Mutations in a nanobody designed against NADH dehydrogenase

The target was NADH dehydrogenase, or possibly one domain of it: MIDSYDFGEIVIDGRRYFRDLILFPERVESGWWRREGHNLSVEDLEEVLKEKPEILIVGTGYAGLMKVSKEVRDRVKALGIELIVQRTEEACRTYNNLIQSGRKVVAALHLTC

The starting nanobody, numbered sequentially and not by an antibody scheme, was: QVQLVESGGGMVQPGGSLRLSCAASGFTFSDDYMHWVRRAPGKGPEWVSTISDDGSLTSYADSVEGRFTISRDNAKNTLYLQMNSLKPEDTALYYCAKEPSKGSPGALDYWGQGTQVTVSS

Predicted complex (target, then binder):
């Protein structure tokens, strides 16, 4: 459960994180590496897609500057995964709502811009 | 070694203007997104503005939009913040910060020492 989010900082289950991260159903993977930090590609999501969530939430940053490529959108659709692309503040609220309803959700969150 | 050095702060009356500069060295400036962040007395850090590595994308906090302009000169390794129509609420220590645009987990790597902006009548 995400307790709070602000520019460059997120608190999850009482623990502070300062790097981009992925929320899997049973773990937090801090230090989510992307080849181009503001242009999300399929390569950047390889482990996420192996998880086969019902829903993938992508948080595009505090100011929403991370772009989600057409290739990513097409690949996620082809796998039958619902894709939600939002600024990270809203993405945190969406994540909390969906996990409380018992849905299998993965969130990939960009914490700065 | 990475260095970010802010300058251009000072005391100004409400409605006044200041131009902040951030001189960068020790890294490839043109590869990084740059940010202005401020810290008012008794408050935590507040994001002010961001500019992309080539300068083509800019974004501003609602509290400063229309009054502040971020820019960069990649040939001079310098980041700027033009602050117009200053208000007492803009009083803060202003920092520049860098964020790698390539191969790094989106975290602010380094902060400068800050430059003080005081808006008082």
């Amino acid at each position: 459960m995400i307790d709070s989010y602000d520019f460059g900082e997120i608190v999850i289950d009482g623990r502070r994180y300062f790097r981009d991260l992925i929320l899997f159903p049973e773990r937090v993977e801090s230090g989510w590496w992307r080849r181009e930090g503001h242009n999300l590609s399929v390569e950047d999501l390889e482990e996420v897609l192996k998880e086969k969530p019902e829903i993938l939430i992508v948080g595009t940053g505090y100011a929403g500057l991370m772009k989600v490529s057409k290739e990513v959108r097409d690949r996620v659709k082809a796998l039958g995964i619902e894709l939600i692309v939002q600024r990270t503040e809203e993405a945190c609220r969406t994540y909390n709502n969906l996990i409380q309803s018992g849905r299998k959700v993965v969130a990939a969150l960009h914490l700065t811009c | 070694q990475v260095q970010l050095v802010e300058s251009g702060g000072g005391m100004v009356q409400p409605g006044g203007s200041l131009r902040l500069s951030c001189a960068a060295s020790g890294f490839t400036f043109s590869d990084d997104y740059m940010h202005w962040v401020r810290r008012a007395p008794g408050k935590g850090p507040e994001w002010v503005s961001t500019i992309s590595d080539d300068g083509s994308l800019t974004s501003y906090a609602d509290s400063v939009e229309g009054r502040f302009t971020i820019s960069r000169d990649n040939a001079k390794n310098t980041l700027y913040l033009q602050m117009n129509s200053l208000k007492p609420e803009d009083t803060a220590l202003y920092y520049c910060a860098k964020e790698p645009s390539k191969g790094s987990p989106g975290a602010l790597d380094y902060w400068g020492q800050g430059t003080q902006v005081t808006v008082s009548s």

All structures and binding outcomes here were computed predictions, and none came from an assay.

The first mutant was Tyr33Ser, and its predicted grip on the target loosened greatly. In the starting design, which served as the baseline, this CDR1 tyrosine lay against target His38. Serine keeps a hydroxyl but has neither the ring nor the reach, and the mutant could not be placed reliably on the target. The loss of aromatic packing against the histidine was the likely cause, and Tyr33 stayed.

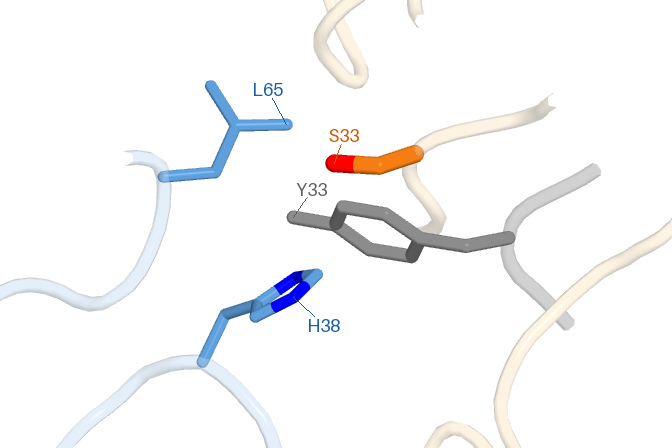
Tyr33Ser near target His38 and Leu65, with the old side chain in gray, the new one in orange and target residues in blue. Here and below, any dashes link polar atoms that lie close in one sampled model; the text goes by what most predictions agree on, which may be fewer bonds.

With Thr50Tyr + Leu57Tyr + Ala107Gln, the verdict was weaker predicted binding. In the baseline's CDR2, Thr50 rested on target Cys113 and Leu57 had no regular partner, while Ala107 in CDR3 lay against target Arg19. All three replacements added bulk, so crowding was plausible, but there was no dependable structure to show where. The set was dropped.

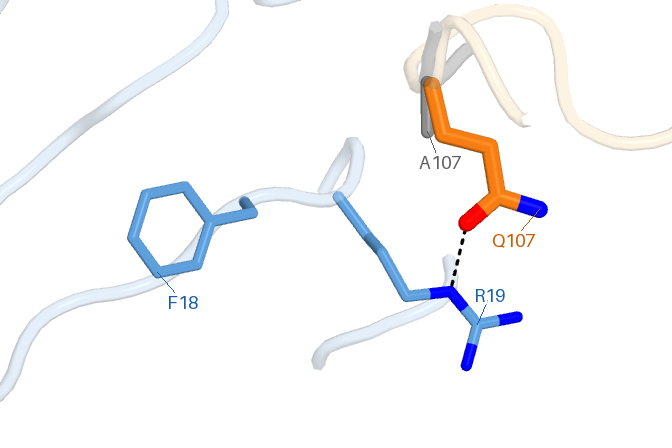
Ala107Gln beside target Phe18 and Arg19.

Introduced into CDR3, Ser101His + Leu108Trp left the predicted affinity about the same. His101 retained the serine's hydrogen bond to target Gly37, which ran between backbones and needed no particular side chain. Trp108 stayed on target Phe7 but exchanged target Thr112 for Gly8. Nearby, binder Glu99 gained a hydrogen bond to target His38, while binder Gly103 lost its bond to target Arg35. These and other shifts seemed to cancel, and the baseline stood.

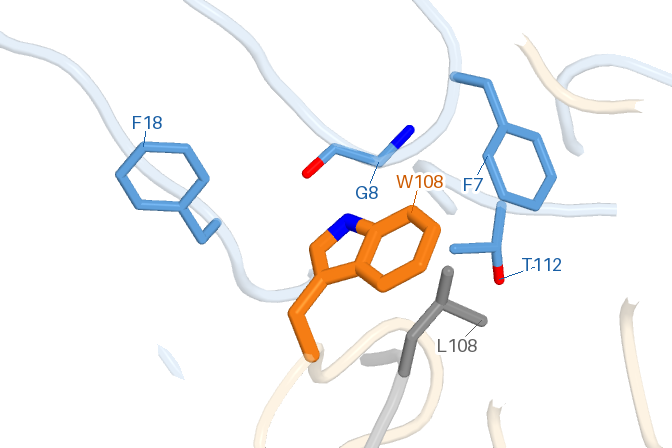
Leu108Trp among target Phe7, Gly8, Phe18 and Thr112.

Given Glu99Tyr + Lys102Leu, the nanobody was expected to fall far short of the baseline in binding. Glu99 in CDR3 had packed against target His38 and Thr112 and hydrogen-bonded to the latter, whereas Lys102 only grazed target Arg35 and Gly37. The pair replaced two charged side chains with more hydrophobic ones. No trustworthy binding geometry emerged, so the loss could not be assigned to either mutation, and the pair was set aside.

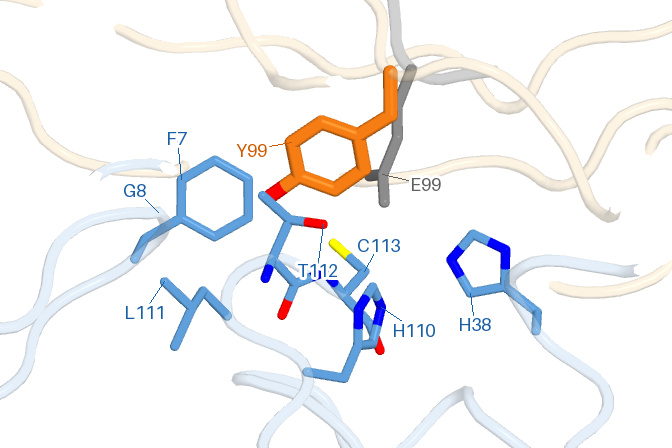
Glu99Tyr laid onto the earlier design's pose, near target His38, Thr112 and Cys113.

The modelled grip of the Thr50His mutant loosened. The small threonine had sat against target Cys113, and with histidine in its place the nanobody's position became uncertain. As a lone mutation, this tied the loss to binder position 50, where a larger, polar ring probably fitted poorly. Threonine was retained.

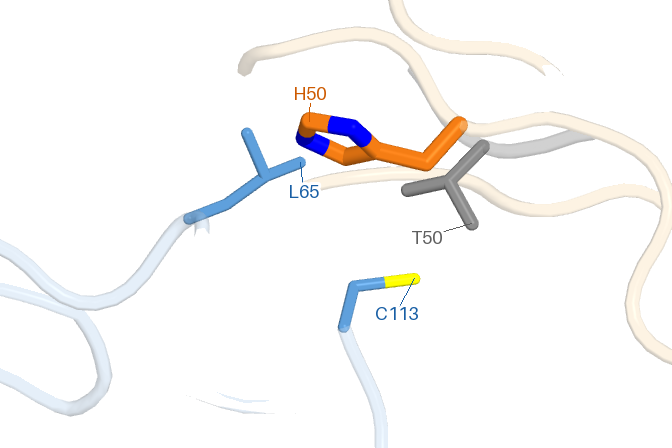
Thr50His near target Leu65 and Cys113.

For Pro100Val + Gly103Ser + Ser104Arg, the prediction came down to poorer binding. In the baseline's CDR3, Pro100 made no lasting contact, the Gly103 backbone hydrogen-bonded to target Trp33 and Arg35, and Ser104 brushed target Trp33 and Arg34. An added arginine might have been repelled by the target's arginines, or the loop might have changed shape. The mutant's structure was too uncertain to decide, and it was discarded.

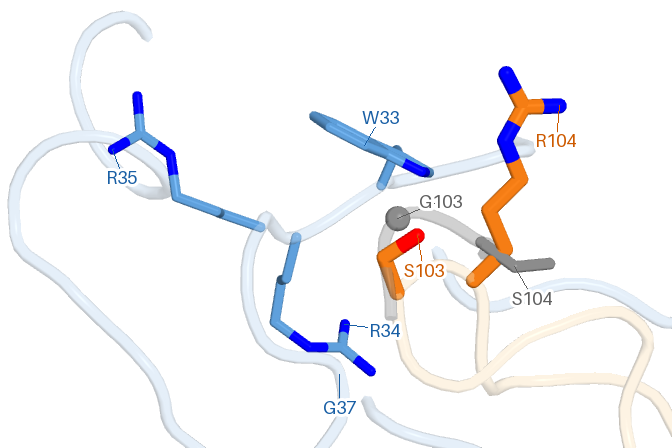
Gly103Ser + Ser104Arg beside target Trp33, Arg34, Arg35 and Gly37.

Once in the binder, Thr50Met + Gly103Val severely compromised the computed affinity and left no well-defined complex. Methionine lengthened the side chain facing target Cys113, and valine put a branched group where the binder's backbone had bonded to target Trp33 and Arg35. The first echoed Thr50His and the second could have restricted the loop, but their shares were unresolved. Neither was kept.

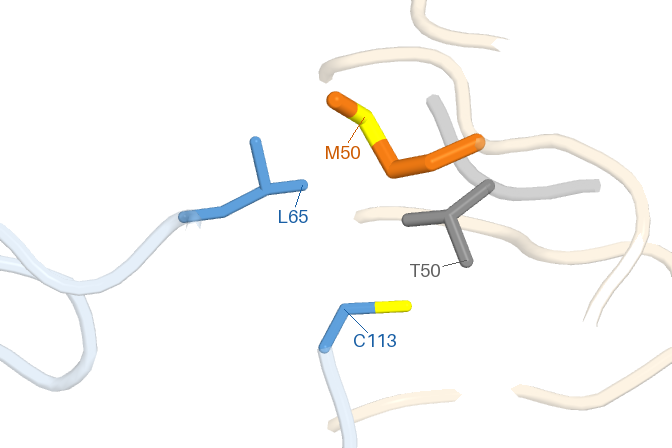
Thr50Met near target Leu65 and Cys113.

With Thr50Glu + Glu99Asp + Pro105Ser, binding was expected to fall well below the baseline's. The set placed a charge beside target Cys113, shortened the acid that had reached target Thr112, and removed a CDR3 proline that lay on target Arg19 and Gly31. Burying a carboxylate or losing a hydrogen bond could each have been costly, though no reliable arrangement was found to support either reading. The baseline was unchanged.

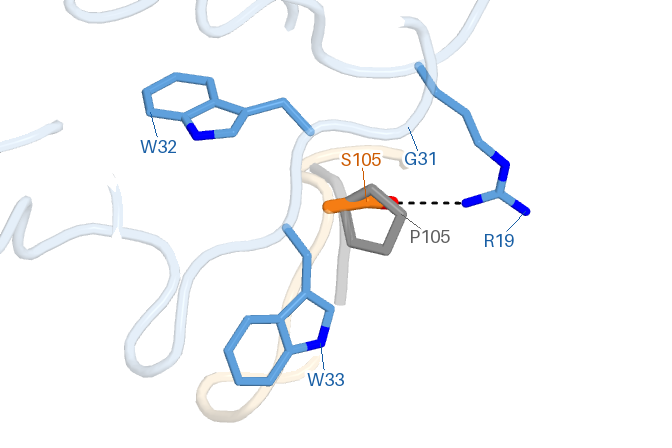
Pro105Ser with target Arg19, Gly31, Trp32 and Trp33.

The predicted hold of Glu99Val + Ser101Lys + Gly106Asn on the target slackened. Valine could not reproduce the glutamate's hydrogen bond to target Thr112. Binder Ser101 had used only its backbone to bond with target Gly37, and binder Gly106 had skimmed target Asp20, Arg34, His110 and Thr112, perhaps leaving little room for asparagine. The mutant had no convincing placement, so these explanations remained guesses, and it was not pursued.

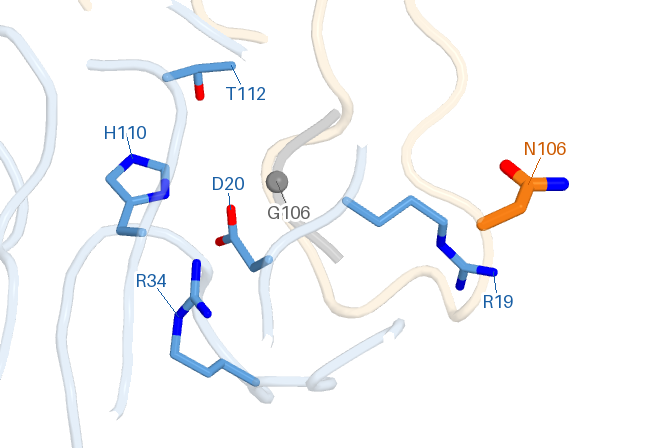
Gly106Asn laid onto the earlier design's pose, among target Asp20, Arg34, His110 and Thr112.

For Pro105Ser alone, the upshot was better predicted binding. Serine kept the contact with target Gly31, gave up the proline's packing on target Arg19, and formed a backbone-to-backbone hydrogen bond with target Asp20. Proline has no amide hydrogen and restricts the main chain, so replacing it plausibly freed the loop to pair with the target. The same mutation had been part of a badly performing triple, which showed how companions can hide a useful change. This mutant became the baseline.

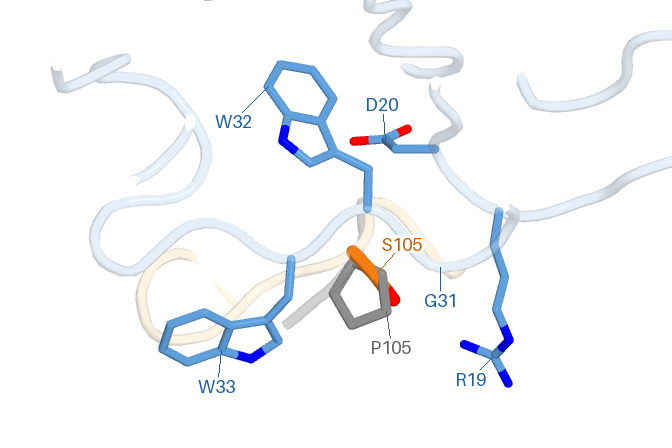
Pro105Ser with target Arg19, Asp20, Gly31 and Trp33.

Added to that design, Gly103Gln gave a modelled affinity that was essentially conserved. Glutamine maintained the main-chain bonds to target Arg34 and Arg35 and packed against target Trp33, where glycine had made a backbone hydrogen bond. Binder Lys102 also came to rest on target Glu36. Position 103 thus had room for a side chain, but the trade brought no clear gain and glycine stayed.

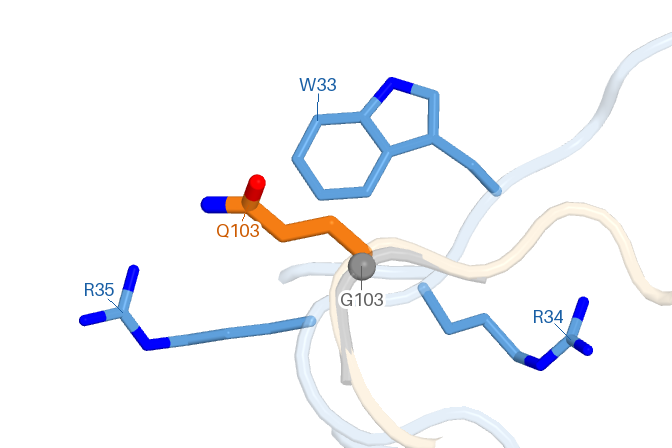
Gly103Gln beside target Trp33, Arg34 and Arg35.

Given Ser59Pro + Leu108Phe, the mutant was expected to roughly equal the baseline in binding. Pro59 in CDR2 added target Ala63 to the serine's contact with target Leu65. Phe108 met target Phe7 and Thr112 just as leucine had, and the backbone of binder Gly106 gained a hydrogen bond to that threonine. The extra contacts did not translate into an advantage, and the pair was not adopted.

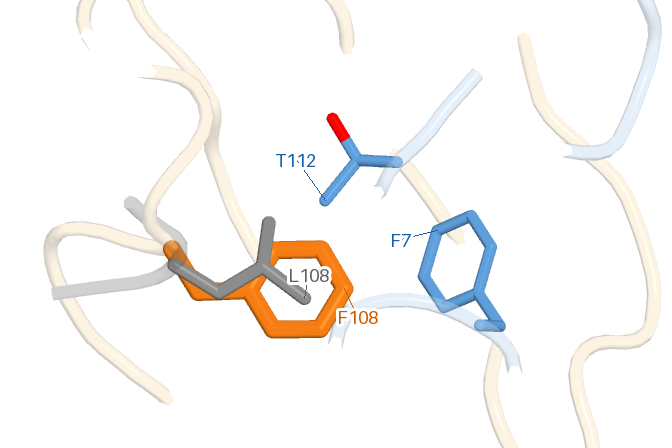
Leu108Phe with target Phe7 and Thr112.

The computed grip of Thr58Ile + Glu99Tyr + Pro100Ser tightened. Tyr99 preserved the hydrogen bond to target Thr112, packed against target His38 and bonded to the backbone of target Cys113. Binder positions 58 and 100 had no consistent contact before or after. Elsewhere, framework Pro45 met target Phe7 as binder His35 left it, and binder Gly106 bonded to target Thr112, while binder Thr50 and Ser101 let go of target Cys113 and Gly37, respectively.

Tyrosine, with a ring for packing and a hydroxyl for bonding, looked the likeliest contributor. Yet it had fared very badly alongside Lys102Leu, so its value probably depended on the surrounding loop, which now had serines for both prolines. All three mutations entered the baseline.

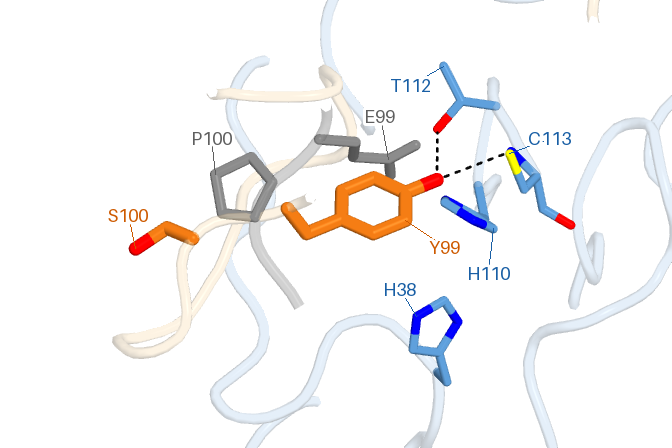
Glu99Tyr + Pro100Ser near target His38, His110, Thr112 and Cys113.

The story with Thr50Tyr + Ser59Gly was much weaker predicted binding. Tyr50 lay against target Leu65, as threonine did in this baseline, and Gly59 lost the serine's faint touch on that leucine. Binder Tyr33 picked up target Leu65, but framework Val37 parted from target Phe7. These modest changes did not explain so large a drop, although bulk at position 50 was again a suspect and glycine may have loosened the CDR2 backbone. The pair was rejected.

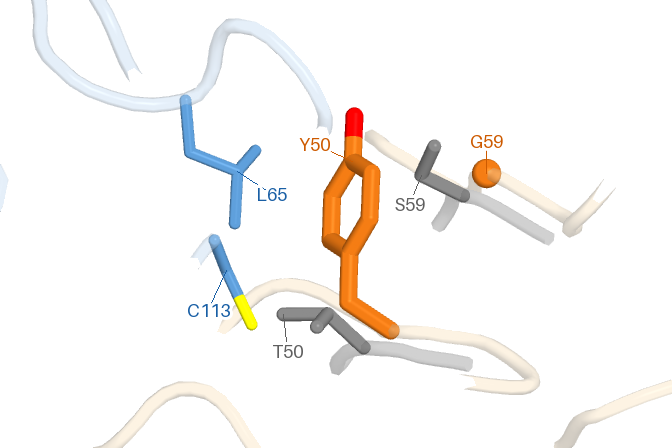
Thr50Tyr + Ser59Gly near target Leu65 and Cys113.

Introduced together, Tyr33Leu + Leu57Glu + Gly103Phe compromised the predicted affinity. Glu57 formed a salt bridge with target Lys67 and Phe103 settled against target Trp33, both in place of marginal contacts. Leu33, however, scarcely reached target His38. In light of Tyr33Ser, losing that ring probably outweighed the additions, though this mutant did not isolate it. The baseline held.

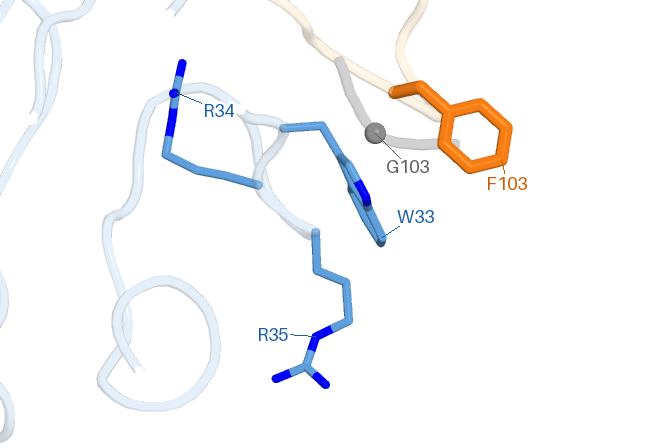
Gly103Phe beside target Trp33, Arg34 and Arg35.

With Tyr99Val, the nanobody was expected to trail the baseline in binding by a wide margin. Valine lost the packing on target His38 and the hydrogen bonds to target Thr112 and Cys113, keeping only a glancing touch on the threonine. Binder Pro45 also left target Phe7, and new contacts from binder Thr50 and Ser59 to target Cys113 and Leu65 did not compensate. This single mutation showed that the baseline depended on Tyr99, presumably for its reach and polar tip, and the tyrosine stayed.

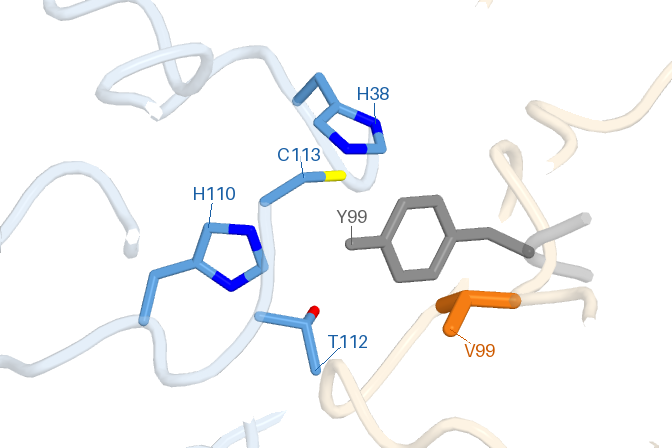
Tyr99Val near target His38, His110, Thr112 and Cys113.

The predicted grip of Ser59Met + Ser101Gly on the target tightened. Where Ser59 had only grazed target Leu65, the longer, nonpolar methionine packed against target Ala63. Position 101 had no stable contact as either residue, but its neighbour Lys102 gained a main-chain hydrogen bond with target Gly37, perhaps because glycine let the loop adjust. Binder Tyr33 also took over from Thr50 against target Leu65. Either mutation could have supplied the gain, and both were kept.

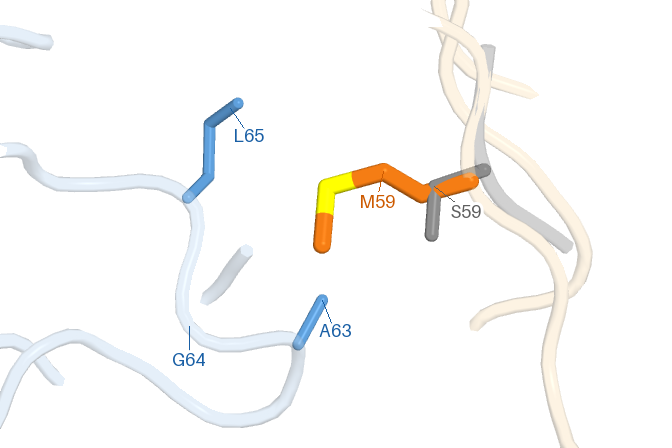
Ser59Met beside target Ala63, Gly64 and Leu65.

That mutant was the best design overall, carrying Thr58Ile + Ser59Met + Glu99Tyr + Pro100Ser + Ser101Gly + Pro105Ser. It was predicted to bind far better than the starting nanobody, and its interface was modelled with confidence.

Its sequence was: QVQLVESGGGMVQPGGSLRLSCAASGFTFSDDYMHWVRRAPGKGPEWVSTISDDGSLIMYADSVEGRFTISRDNAKNTLYLQMNSLKPEDTALYYCAKYSGKGSSGALDYWGQGTQVTVSS

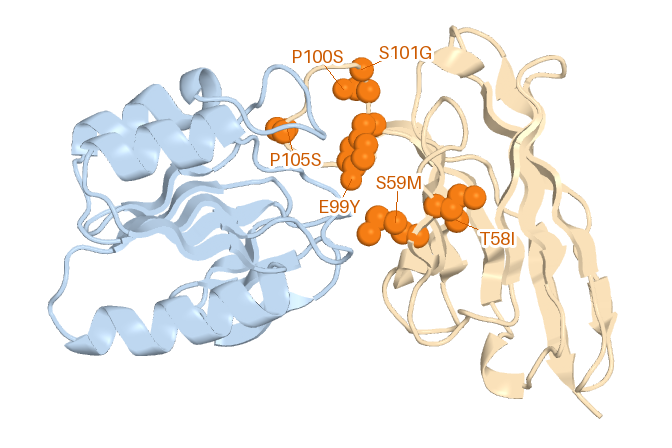
The whole final complex, with the target in pale blue, the binder in pale orange and side chains that differ from the start as orange spheres.

Taken together, the predictions favored tyrosines at binder positions 33 and 99, both against target His38, with Tyr99 also hydrogen-bonding to target Thr112 and Cys113. They favored nonpolar cover for target Phe7, supplied by framework Val37, Pro45 and Trp47 and by CDR3 Leu108, where mutants with larger aromatics did no better. Binder Trp47 also met target Tyr62, Ala63 and Cys113, joined by binder Met59 on the alanine and binder His35 on the cysteine, although the framework residues and His35 were never varied.

Along CDR3, the predictions favored a backbone able to pair with the target's loops. Binder residues 102 to 106 made main-chain hydrogen bonds to target Gly37, Arg35, Arg34, Asp20 and Thr112, in that order. Most were glycine or serine, and serine in place of proline at 105 was the one gain traced to a single mutation. Complementary charges flanked this stretch, with binder Lys102 bridging to target Glu36 and binder Asp109 to target Arg19.

The changes to avoid were small or aliphatic replacements for either tyrosine and anything larger than threonine at binder position 50, where every substitution tried belonged to a mutant with weaker predicted binding.